The target was a bacterial DUF4258 domain-containing protein. Its site consisted of strands bearing aromatic and aliphatic side chains, bordered by helical and loop segments with several basic residues. The binder was a 122-residue nanobody (VHH). All structures and outcomes described here came from computational prediction, and none was measured in an assay.

Target sequence: MQYRDLIYRIHARQSMFTRSISDECVEHILQHGEAIEDYPHAFPFSAKLLLGRCNERPIHVVAAENRGKQQVIVITAYEPTIDKWEPDMKTRRKHS

Starting nanobody sequence: EVQVVESGGGLVQPGGSLRLSCAASGFPDYFFLARIGWYRQAPGNQHERVAIIRASGSTNYPDSVKGRFTISRDNAKNTGYLQMNSLKSEDTAVYYCATLLNDFGLDDLEYWGQGTQVTVSS

A model of the two together, with the target as the first chain:
């Protein structure tokens, strides 16, 4: 994702704090991560689920994009687990 | 505080249709991440899941309602819907909407409505 401004929602900051996910990790994933799900009907802006790695940890970032203002809004960031995701961290388990 | 309220239940003849609504309030801007499910309970039975819609828009239905029920959502209104067509007497139950945030780094949060009665009777 490309942006001039990066905005974090409160829930994203809370999750990052609880899970020891740095700002640098999230910024890295926003720029180099793989989009693994799309939420075109997210409101008010469409969003994506991105996968990347920080210090060997798989990290998911959900971010919305206000293209009109060149803003990215980080909704949440977390470490996916094998109880909900297949080992590739891209494919949801059928029933978790 | 998040609250979930169902509406749209009522009495309908076999073969008829109803549209249930599931209005969520108190959700911040992450409602689109919630999984919305519709469940029903007839007297003497356990809850039966009848429809799920995920954040991606993907849906799932049991065979008992597949082809007759359609779940949808309007993320701008924080609302889910269940369109029920070709209703049968065995569809008579209290219908519950549940919203679930159990992924995305959010705590496992599950919010249920109070239920709305659907009665299919000739």
């Amino acid at each position: 994702m490309q942006y001039r401004d990066l905005i974090y929602r409160i829930h994203a900051r809370q999750s990052m704090f609880t899970r020891s996910i740095s700002d640098e990790c999230v910024e890295h994933i926003l720029q180099h991560g793989e989009a693994i799900e799309d939420y075109p009907h997210a409101f008010p802006f469409s969003a994506k689920l991105l996968l990347g790695r920080c210090n060997e940890r798989p990290i998911h970032v959900v971010a919305a994009e206000n293209r009109g203002k060149q803003q990215v809004i980080v909704i949440t960031a977390y470490e996916p687990t094998i109880d909900k995701w297949e080992p590739d961290m891209k494919t949801r388990r059928k029933h978790s | 505080e998040v609250q979930v309220v169902e509406s749209g239940g009522g009495l309908v003849q076999p073969g008829g249709s109803l549209r249930l609504s599931c209005a969520a309030s108190g959700f911040p801007d992450y409602f689109f991440l919630a999984r919305i499910g519709w469940y029903r309970q007839a007297p003497g039975n356990q809850h039966e899941r009848v429809a799920i819609i995920r954040a991606s828009g993907s849906t799932n239905y049991p065979d008992s309602v597949k082809g007759r029920f359609t779940i949808s959502r309007d993320n701008a209104k924080n609302t889910g819907y269940l369109q029920m067509n070709s209703l049968k007497s065995e569809d008579t139950a209290v219908y519950y909407c549940a919203t679930l945030l159990n992924d995305f780094g959010l705590d496992d949060l599950e919010y249920w409505g109070q239920g709305t009665q659907v009665t299919v009777s000739s």

Residues were numbered sequentially along each chain, not by an antibody scheme. In CDR1 of the starting nanobody, Phe32 lay against target Tyr39, Ala42, Ala47, Val62 and Ile75, and Asp29 formed a salt bridge with target Arg9. In CDR3, Phe104 met target Tyr39, Val62 and Tyr78, while Asp103 and Asp108 paired with target Arg92 and Lys84, respectively. Each candidate was made from, and compared with, the best design at that point, termed the parent. All replacements were in the binder.

With Asp103Gln/Gly105Asp in place, predicted binding to the target was weaker than for the parent. Binder Asp103 had rested against target Lys84, hydrogen-bonded to Trp85 and formed a salt bridge with Arg92, while binder Gly105 had made a backbone hydrogen bond to target Arg19. The candidate could not be placed reliably, so its new contacts were unknown. Removing the charge at 103 or adding a side chain at 105 could each have disturbed CDR3. The starting design remained the parent.

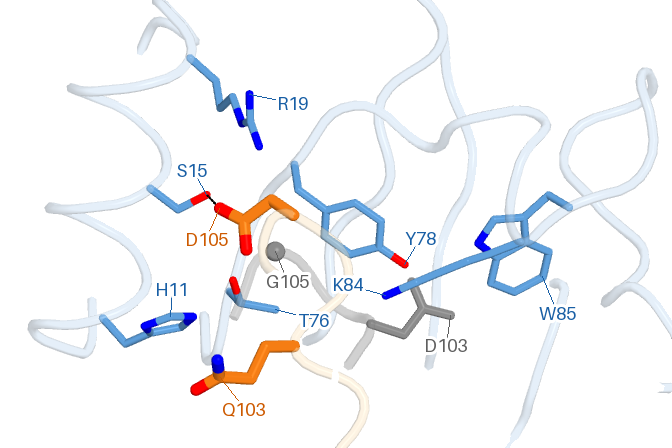
Asp103Gln/Gly105Asp is shown with old side chains in gray, new ones in orange, and target residues, including Arg19, Lys84 and Trp85, in blue. Only one of the repeated predictions is pictured each time, with dashes for its possible hydrogen bonds; the discussion ignores those that don't recur across predictions.

The Phe32Leu candidate's predicted engagement with the target faded sharply. The parent's ring had spanned the hydrophobic patch of target Tyr39, Ala42, Ala47, Val62 and Ile75, and with leucine no dependable binding arrangement emerged. Leucine is also nonpolar but is smaller and lacks a flat aromatic face, which suggested that the patch required shape and reach as well as hydrophobicity.

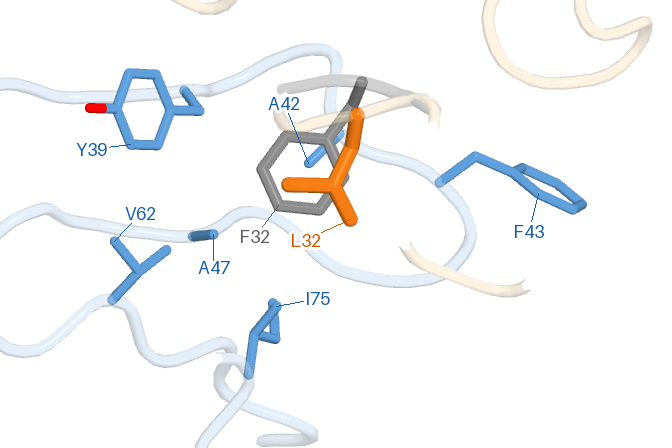
Phe32Leu is shown among target Tyr39, Ala42, Phe43, Ala47, Val62 and Ile75.

For Asp103Glu, the computed interface was about as favorable as that of the parent, which was retained. Glutamate preserved the salt bridge to target Arg92 but gave up the contact with Lys84 and the hydrogen bond to Trp85. The negative charge thus appeared to matter more than the exact length of the side chain carrying it.

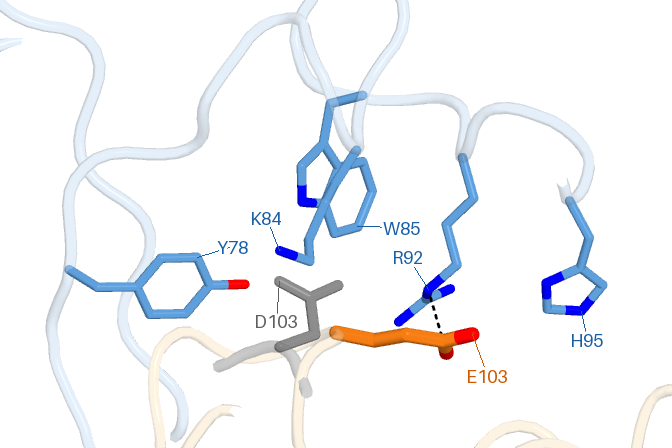
Asp103Glu is shown with target Tyr78, Lys84, Trp85 and Arg92.

The binder with Leu106Phe was predicted to bind the target more avidly than the parent. Both side chains at this CDR3 position lay against target His11, while binder Tyr30 lost its own contact with that histidine after the replacement. The larger side chain may have covered this edge of the site better, although it acquired no new partner. This candidate became the parent.

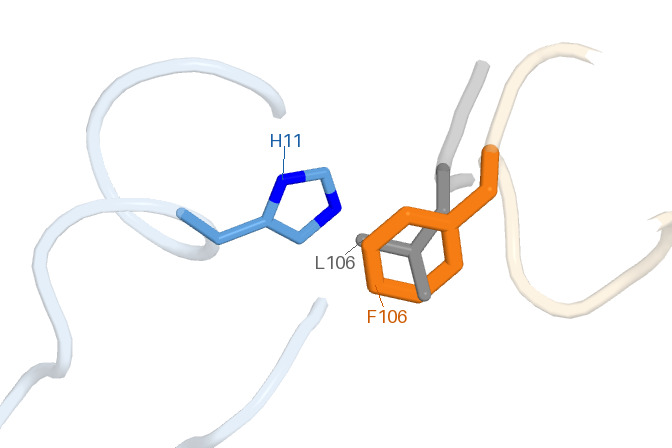
Leu106Phe is shown beside target His11.

When Phe32Asp/Asn102Ser/Phe106Leu was introduced, the modelled complex was much weaker, and its geometry was uncertain. In the parent, Phe32 had covered the hydrophobic patch, Asn102 had made a backbone hydrogen bond to target Lys84, and Phe106 had contacted target His11. Burying a carboxylate against nonpolar residues is generally costly, and the return to Leu106 undid an earlier gain, but the three effects could not be separated.

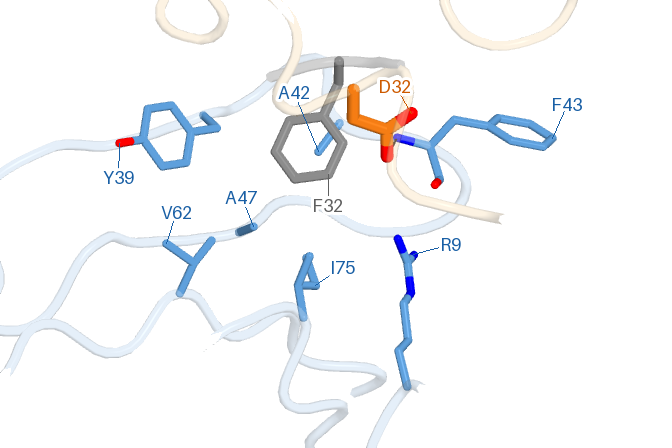
Phe32Asp is shown with target Arg9, Tyr39, Ala42, Ala47, Val62 and Ile75.

Arg35Ser/Asp103Leu/Phe106Val in the binder was expected to lower affinity for the target greatly. Position 35, in CDR1, had no persistent contact in either form. Leu103 leaned on target Tyr78 in place of the salt bridge to Arg92, and Val106 left target His11 and only grazed Asp83 and Lys84. Binder Arg54 and Asn102 lost hydrogen bonds, and binder Phe104 exchanged packing against target Tyr39 for Thr76. Losing both a charge pair and a large side chain may have shifted CDR3.

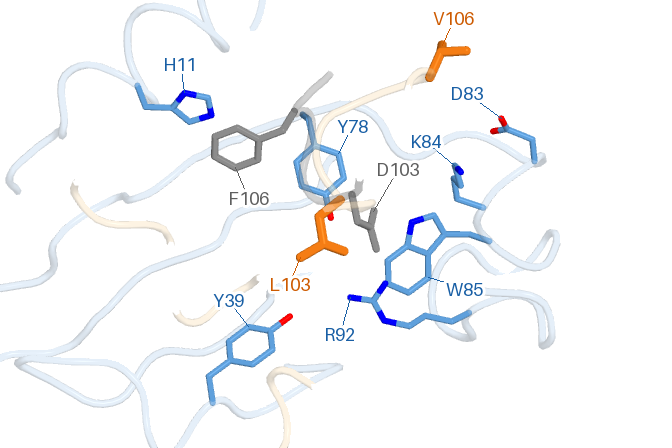
Asp103Leu/Phe106Val is shown with target His11, Tyr78, Asp83, Lys84 and Arg92.

With Tyr30His/Phe32Ala/Leu33Met in place, computed binding was far weaker than for the parent. Within CDR1, Tyr30 had only brushed target Ile75, Phe32 had occupied the hydrophobic patch, and Leu33 had contacted target Tyr39 and Val62. No trustworthy placement was obtained. Truncation of the Phe32 ring was a plausible cause, given the result with leucine, although its neighbors may have contributed.

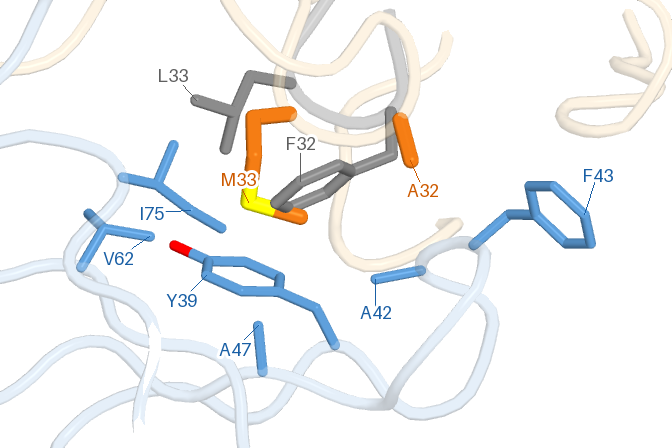
Phe32Ala/Leu33Met is shown with target Tyr39, Ala42, Ala47, Val62 and Ile75.

The Arg54Lys candidate's modelled engagement with the target remained about steady, and the parent was kept. Either residue at this CDR2 position hydrogen-bonded to the backbone of target Ser96. Both are long, positively charged donors, so the contact apparently did not depend on the guanidinium group of arginine.

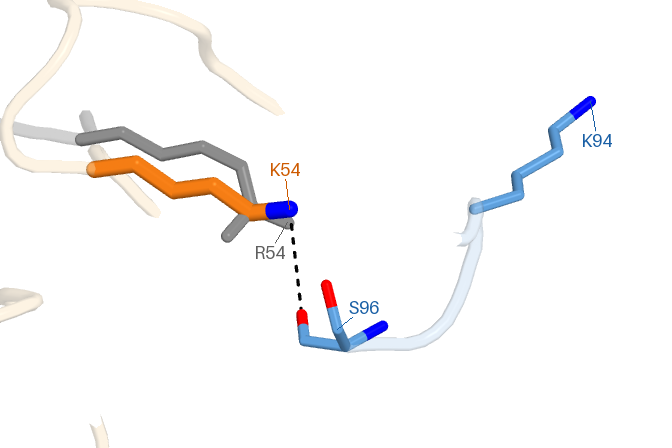
Arg54Lys is shown near target Lys94 and Ser96.

For Pro28Gly/Ser56Gly, the predicted interface was roughly on a par with that of the parent, and neither replacement was carried forward. Position 28, in CDR1, made no lasting contact before or after. In CDR2, Ser56 had skimmed target Tyr39, and glycine skimmed both Asp38 and Tyr39. Binder Tyr30 gained contacts with target His11 and Ile75, whereas binder Phe32 lost Ile75 and binder Arg54 approached the like charge of target Arg92. These shifts may have offset one another.

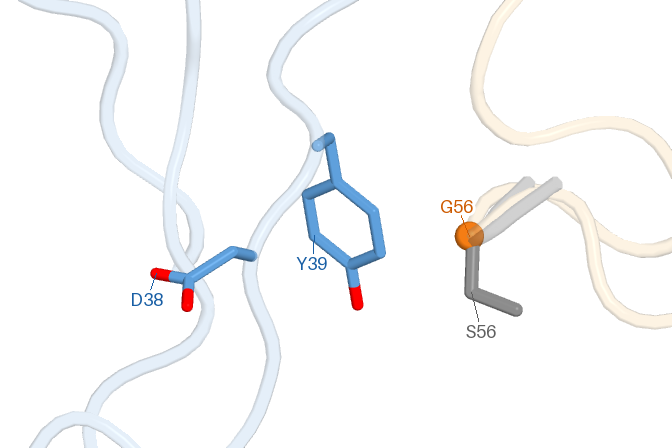
Ser56Gly is shown beside target Asp38 and Tyr39.

The binder with Leu33Ile/Gly105Glu was expected to bind more avidly than the parent. Leu33 had lain against target Tyr39 and Val62, whereas Ile33 only just reached Ile75. Glu105 kept the backbone hydrogen bond to target Arg19, added packing against Tyr78 and Lys84, and formed a salt bridge with Lys84. Binder Tyr30 gained contacts with target Arg9 and Pro44, although binder Phe32 and Phe104 each lost some. An acid reaching into the basic rim was a reasonable explanation, but neither replacement was tested alone. Both passed into the new parent.

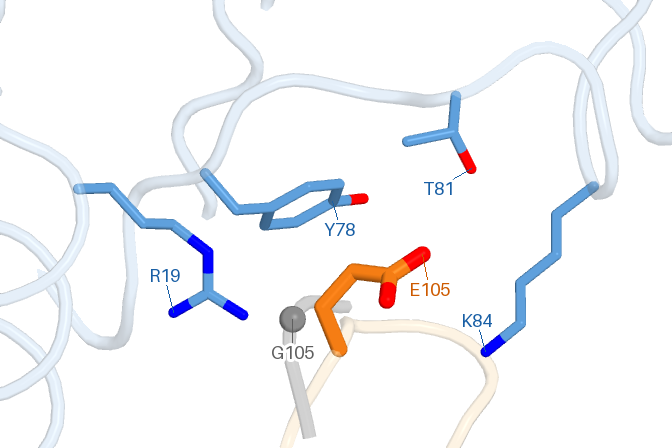
Gly105Glu is shown with target Arg19, Tyr78, Thr81 and Lys84.

When Asp29Gly/Arg35Lys/Phe104Tyr was introduced, the predicted complex was weaker. Gly29 lost the packing and salt bridge with target Arg9, and Lys35 made only glancing contact with target Ser96. Tyr104 stayed against target Tyr39 and Val62, added Tyr78, and hydrogen-bonded to Tyr39 and Arg92. Binder Glu105, however, no longer paired with target Lys84. The new hydrogen bonds may not have repaid the lost charge pairs.

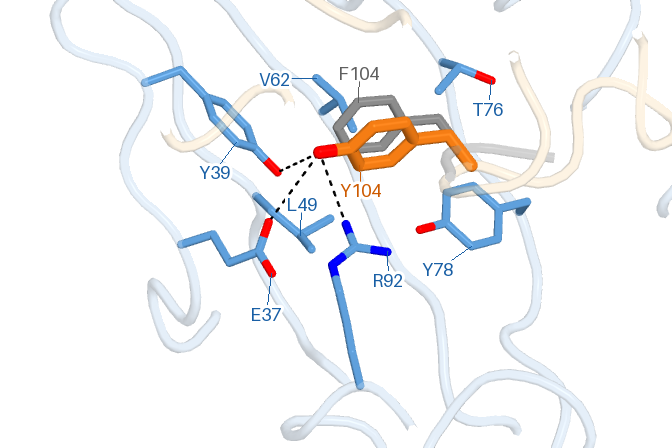
Phe104Tyr is shown with target Tyr39, Leu49, Val62, Tyr78 and Arg92.

Asp103Tyr in the binder was expected to lower affinity for the target. Aspartate had held target Arg92 through packing, a backbone hydrogen bond and a salt bridge, whereas tyrosine lay against target His11 instead. Binder Arg54 was no longer close to Arg92, but any relief of repulsion seemed insufficient. Together with the tolerance of glutamate, this pointed to a preference for an acid at 103.

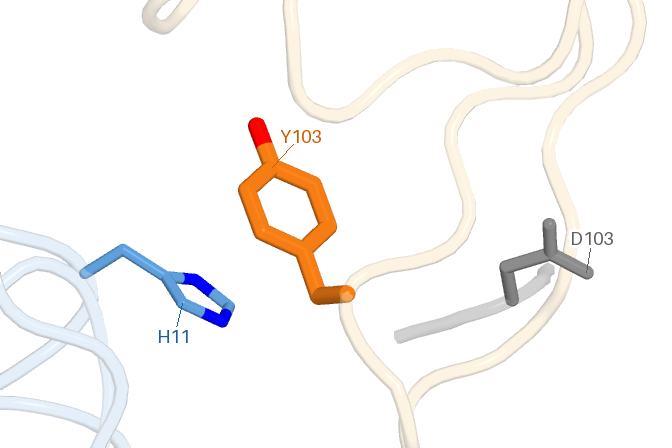
Asp103Tyr is shown beside target His11, with the old binder laid onto the new pose.

With Ser56Phe in place, modelled binding was weaker than for the parent. Ser56 had contacted target Tyr39, and phenylalanine reached Glu37 and Arg92 as well, so the contacts alone did not explain the decline. A bulky nonpolar ring may have been poorly suited to these charged neighbors, consistent with the earlier tolerance of glycine.

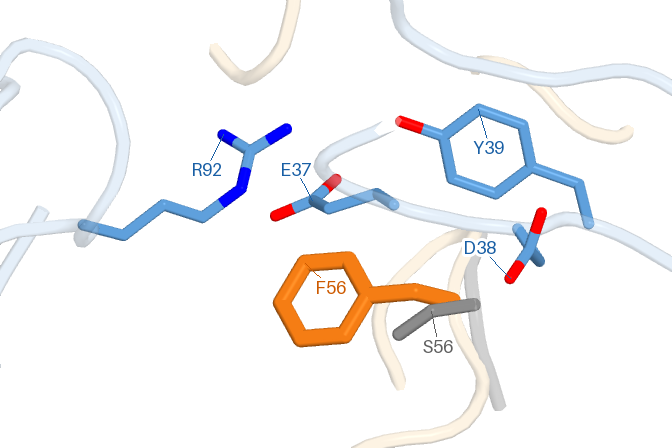
Ser56Phe is shown with target Glu37, Asp38, Tyr39 and Arg92.

The Phe32Tyr/Phe104His/Asp108Ser candidate's computed engagement fell steeply, and no reliable pose was found. In the parent, Phe32 had covered target Tyr39, Ala42, Ala47 and Ile75, Phe104 had met target Tyr39 and Val62, and Asp108 had paired with target Lys84. Both new rings were more polar, which may have suited the hydrophobic surface poorly, although no replacement could be singled out.

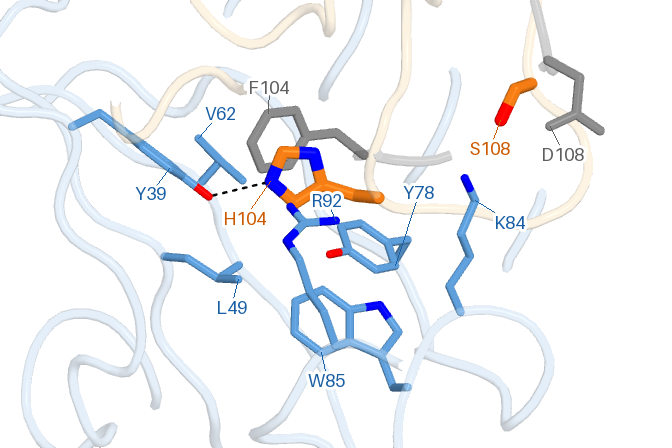
Phe104His/Asp108Ser is shown with target Tyr39, Val62, Tyr78 and Lys84.

For Arg54Glu/Phe104Asp/Asp108Gln, the predicted interface was far poorer than that of the parent. Arg54 had sat against the like-charged target Arg92, Phe104 against target Tyr39 and Val62, and Asp108 beside target Lys84. The new contacts could not be assigned with confidence. Charge reversal at 54 might in principle have helped, but a carboxylate in place of the hydrophobic ring at 104 could have outweighed any benefit.

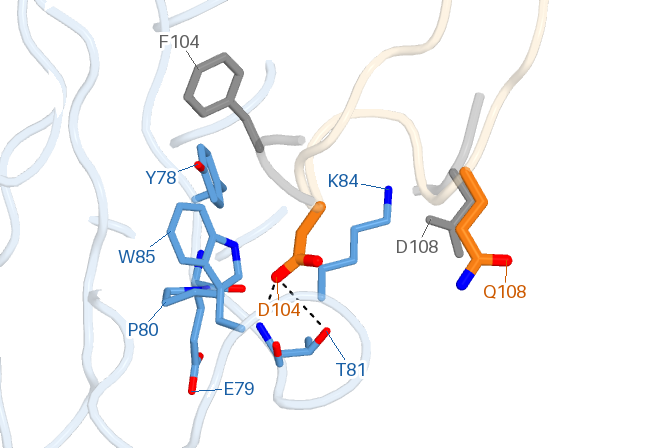
Phe104Asp/Asp108Gln is shown with target Tyr78, Thr81, Lys84 and Trp85, with the old binder laid onto the new pose.

The binder with Phe32Leu/Ser56Asn was predicted to bind much less avidly than the parent. Phe32 had occupied the hydrophobic patch and Ser56 had touched target Tyr39, but the candidate's position on the target was unresolved. The result echoed that of Phe32Leu alone, suggesting that the replacements adopted since then had not made the ring dispensable. The effect of Asn56 remained unknown.

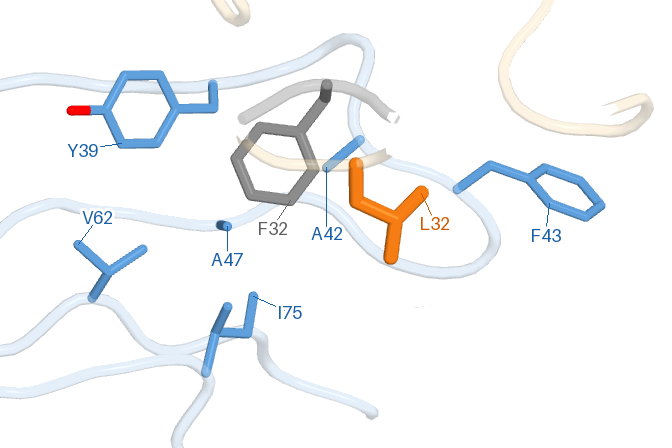
Phe32Leu is shown against target Tyr39, Ala42, Ala47, Val62 and Ile75.

When Asp29Glu/Phe106Arg/Asp108Gln was introduced, the modelled complex was tighter. Glu29 kept the packing and salt bridge with target Arg9 and, being longer, also reached His11. Arg106 lay against target Thr81, whereas phenylalanine had contacted His11 and Thr76. Gln108 gave up the salt bridge to target Lys84 and found no stable partner. Binder Phe104 regained target Tyr78, while binder Asp103 lost its packing against target Arg92 and binder Glu105 its salt bridge to target Lys84. The loops may have settled into a better overall fit, and all three replacements entered the new parent.

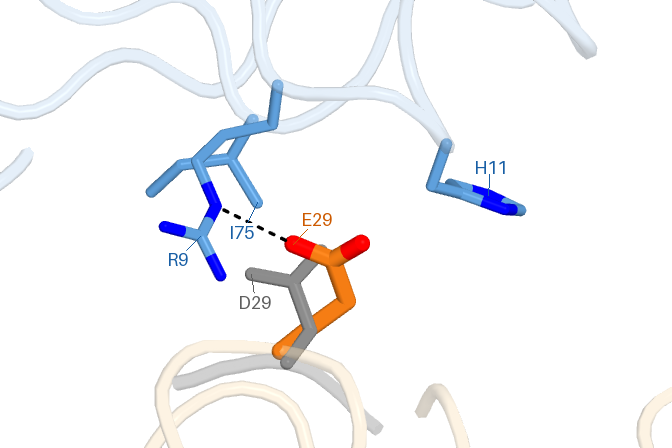
Asp29Glu is shown with target Arg9, His11 and Ile75.

Gln108Asp in the binder was expected to lower affinity, and the parent was retained. Neither side chain made a persistent target contact, and restoring aspartate did not restore its salt bridge, although binder Glu105 gained a backbone hydrogen bond to target Lys84. This reversal isolated a preference for glutamine over aspartate in this background, which the contacts did not explain.

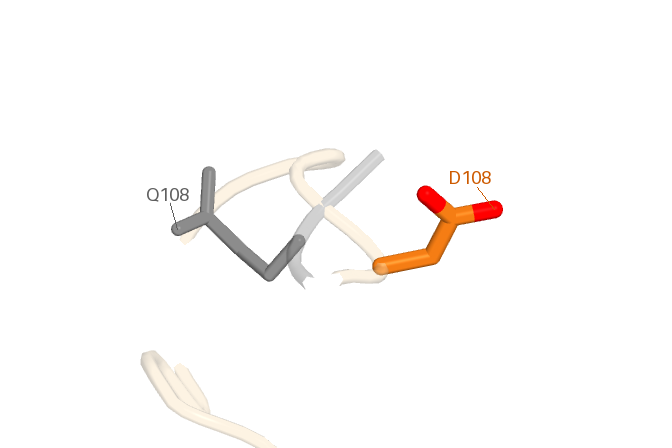
Gln108Asp is shown with no target residue close enough to be drawn.

The best design overall carried Asp29Glu/Leu33Ile/Gly105Glu/Leu106Arg/Asp108Gln relative to the start. Its predicted binding ranked far above that of the starting nanobody, and its interface was modelled with confidence.

Final nanobody sequence: EVQVVESGGGLVQPGGSLRLSCAASGFPEYFFIARIGWYRQAPGNQHERVAIIRASGSTNYPDSVKGRFTISRDNAKNTGYLQMNSLKSEDTAVYYCATLLNDFERDQLEYWGQGTQVTVSS

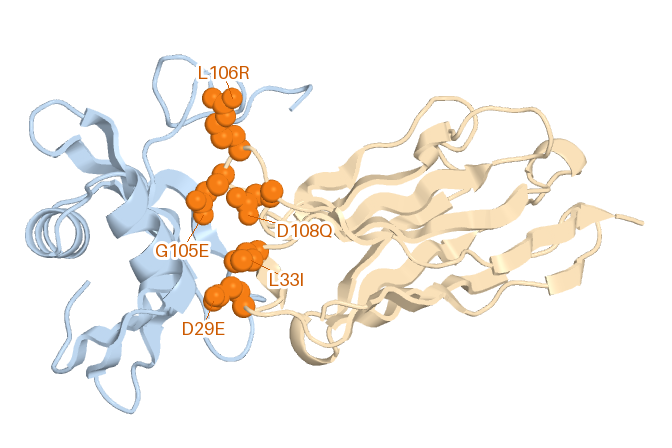
The whole final complex is shown with the target in pale blue, the binder in pale orange, and side chains that differ from the start as orange spheres.

Overall, the predictions favored two phenylalanines on the target's hydrophobic surface: binder Phe32 against target Tyr39, Ala42, Ala47, Val62 and Ile75, and binder Phe104 against target Tyr39, Leu49, Val62 and Tyr78. The evidence was firmest at 32, where even leucine was strongly disfavored, since 104 was only changed in combination. Around this core they favored acids facing the basic rim, most clearly aspartate or glutamate at 103 for target Arg92. In the best design, Glu29 also paired with target Arg9, and Glu105 paired with target Arg19 while hydrogen-bonding to His11 and Thr76.

At the binder's periphery, the predictions favored a small residue at 56, a large one at 106 (phenylalanine, or arginine alongside Glu29 and Gln108), and glutamine over aspartate at 108 in the final background. They argued against shrinking either core ring or making it more polar, removing the charge at 103, and adding an aromatic ring at 56, even where such changes brought additional contacts.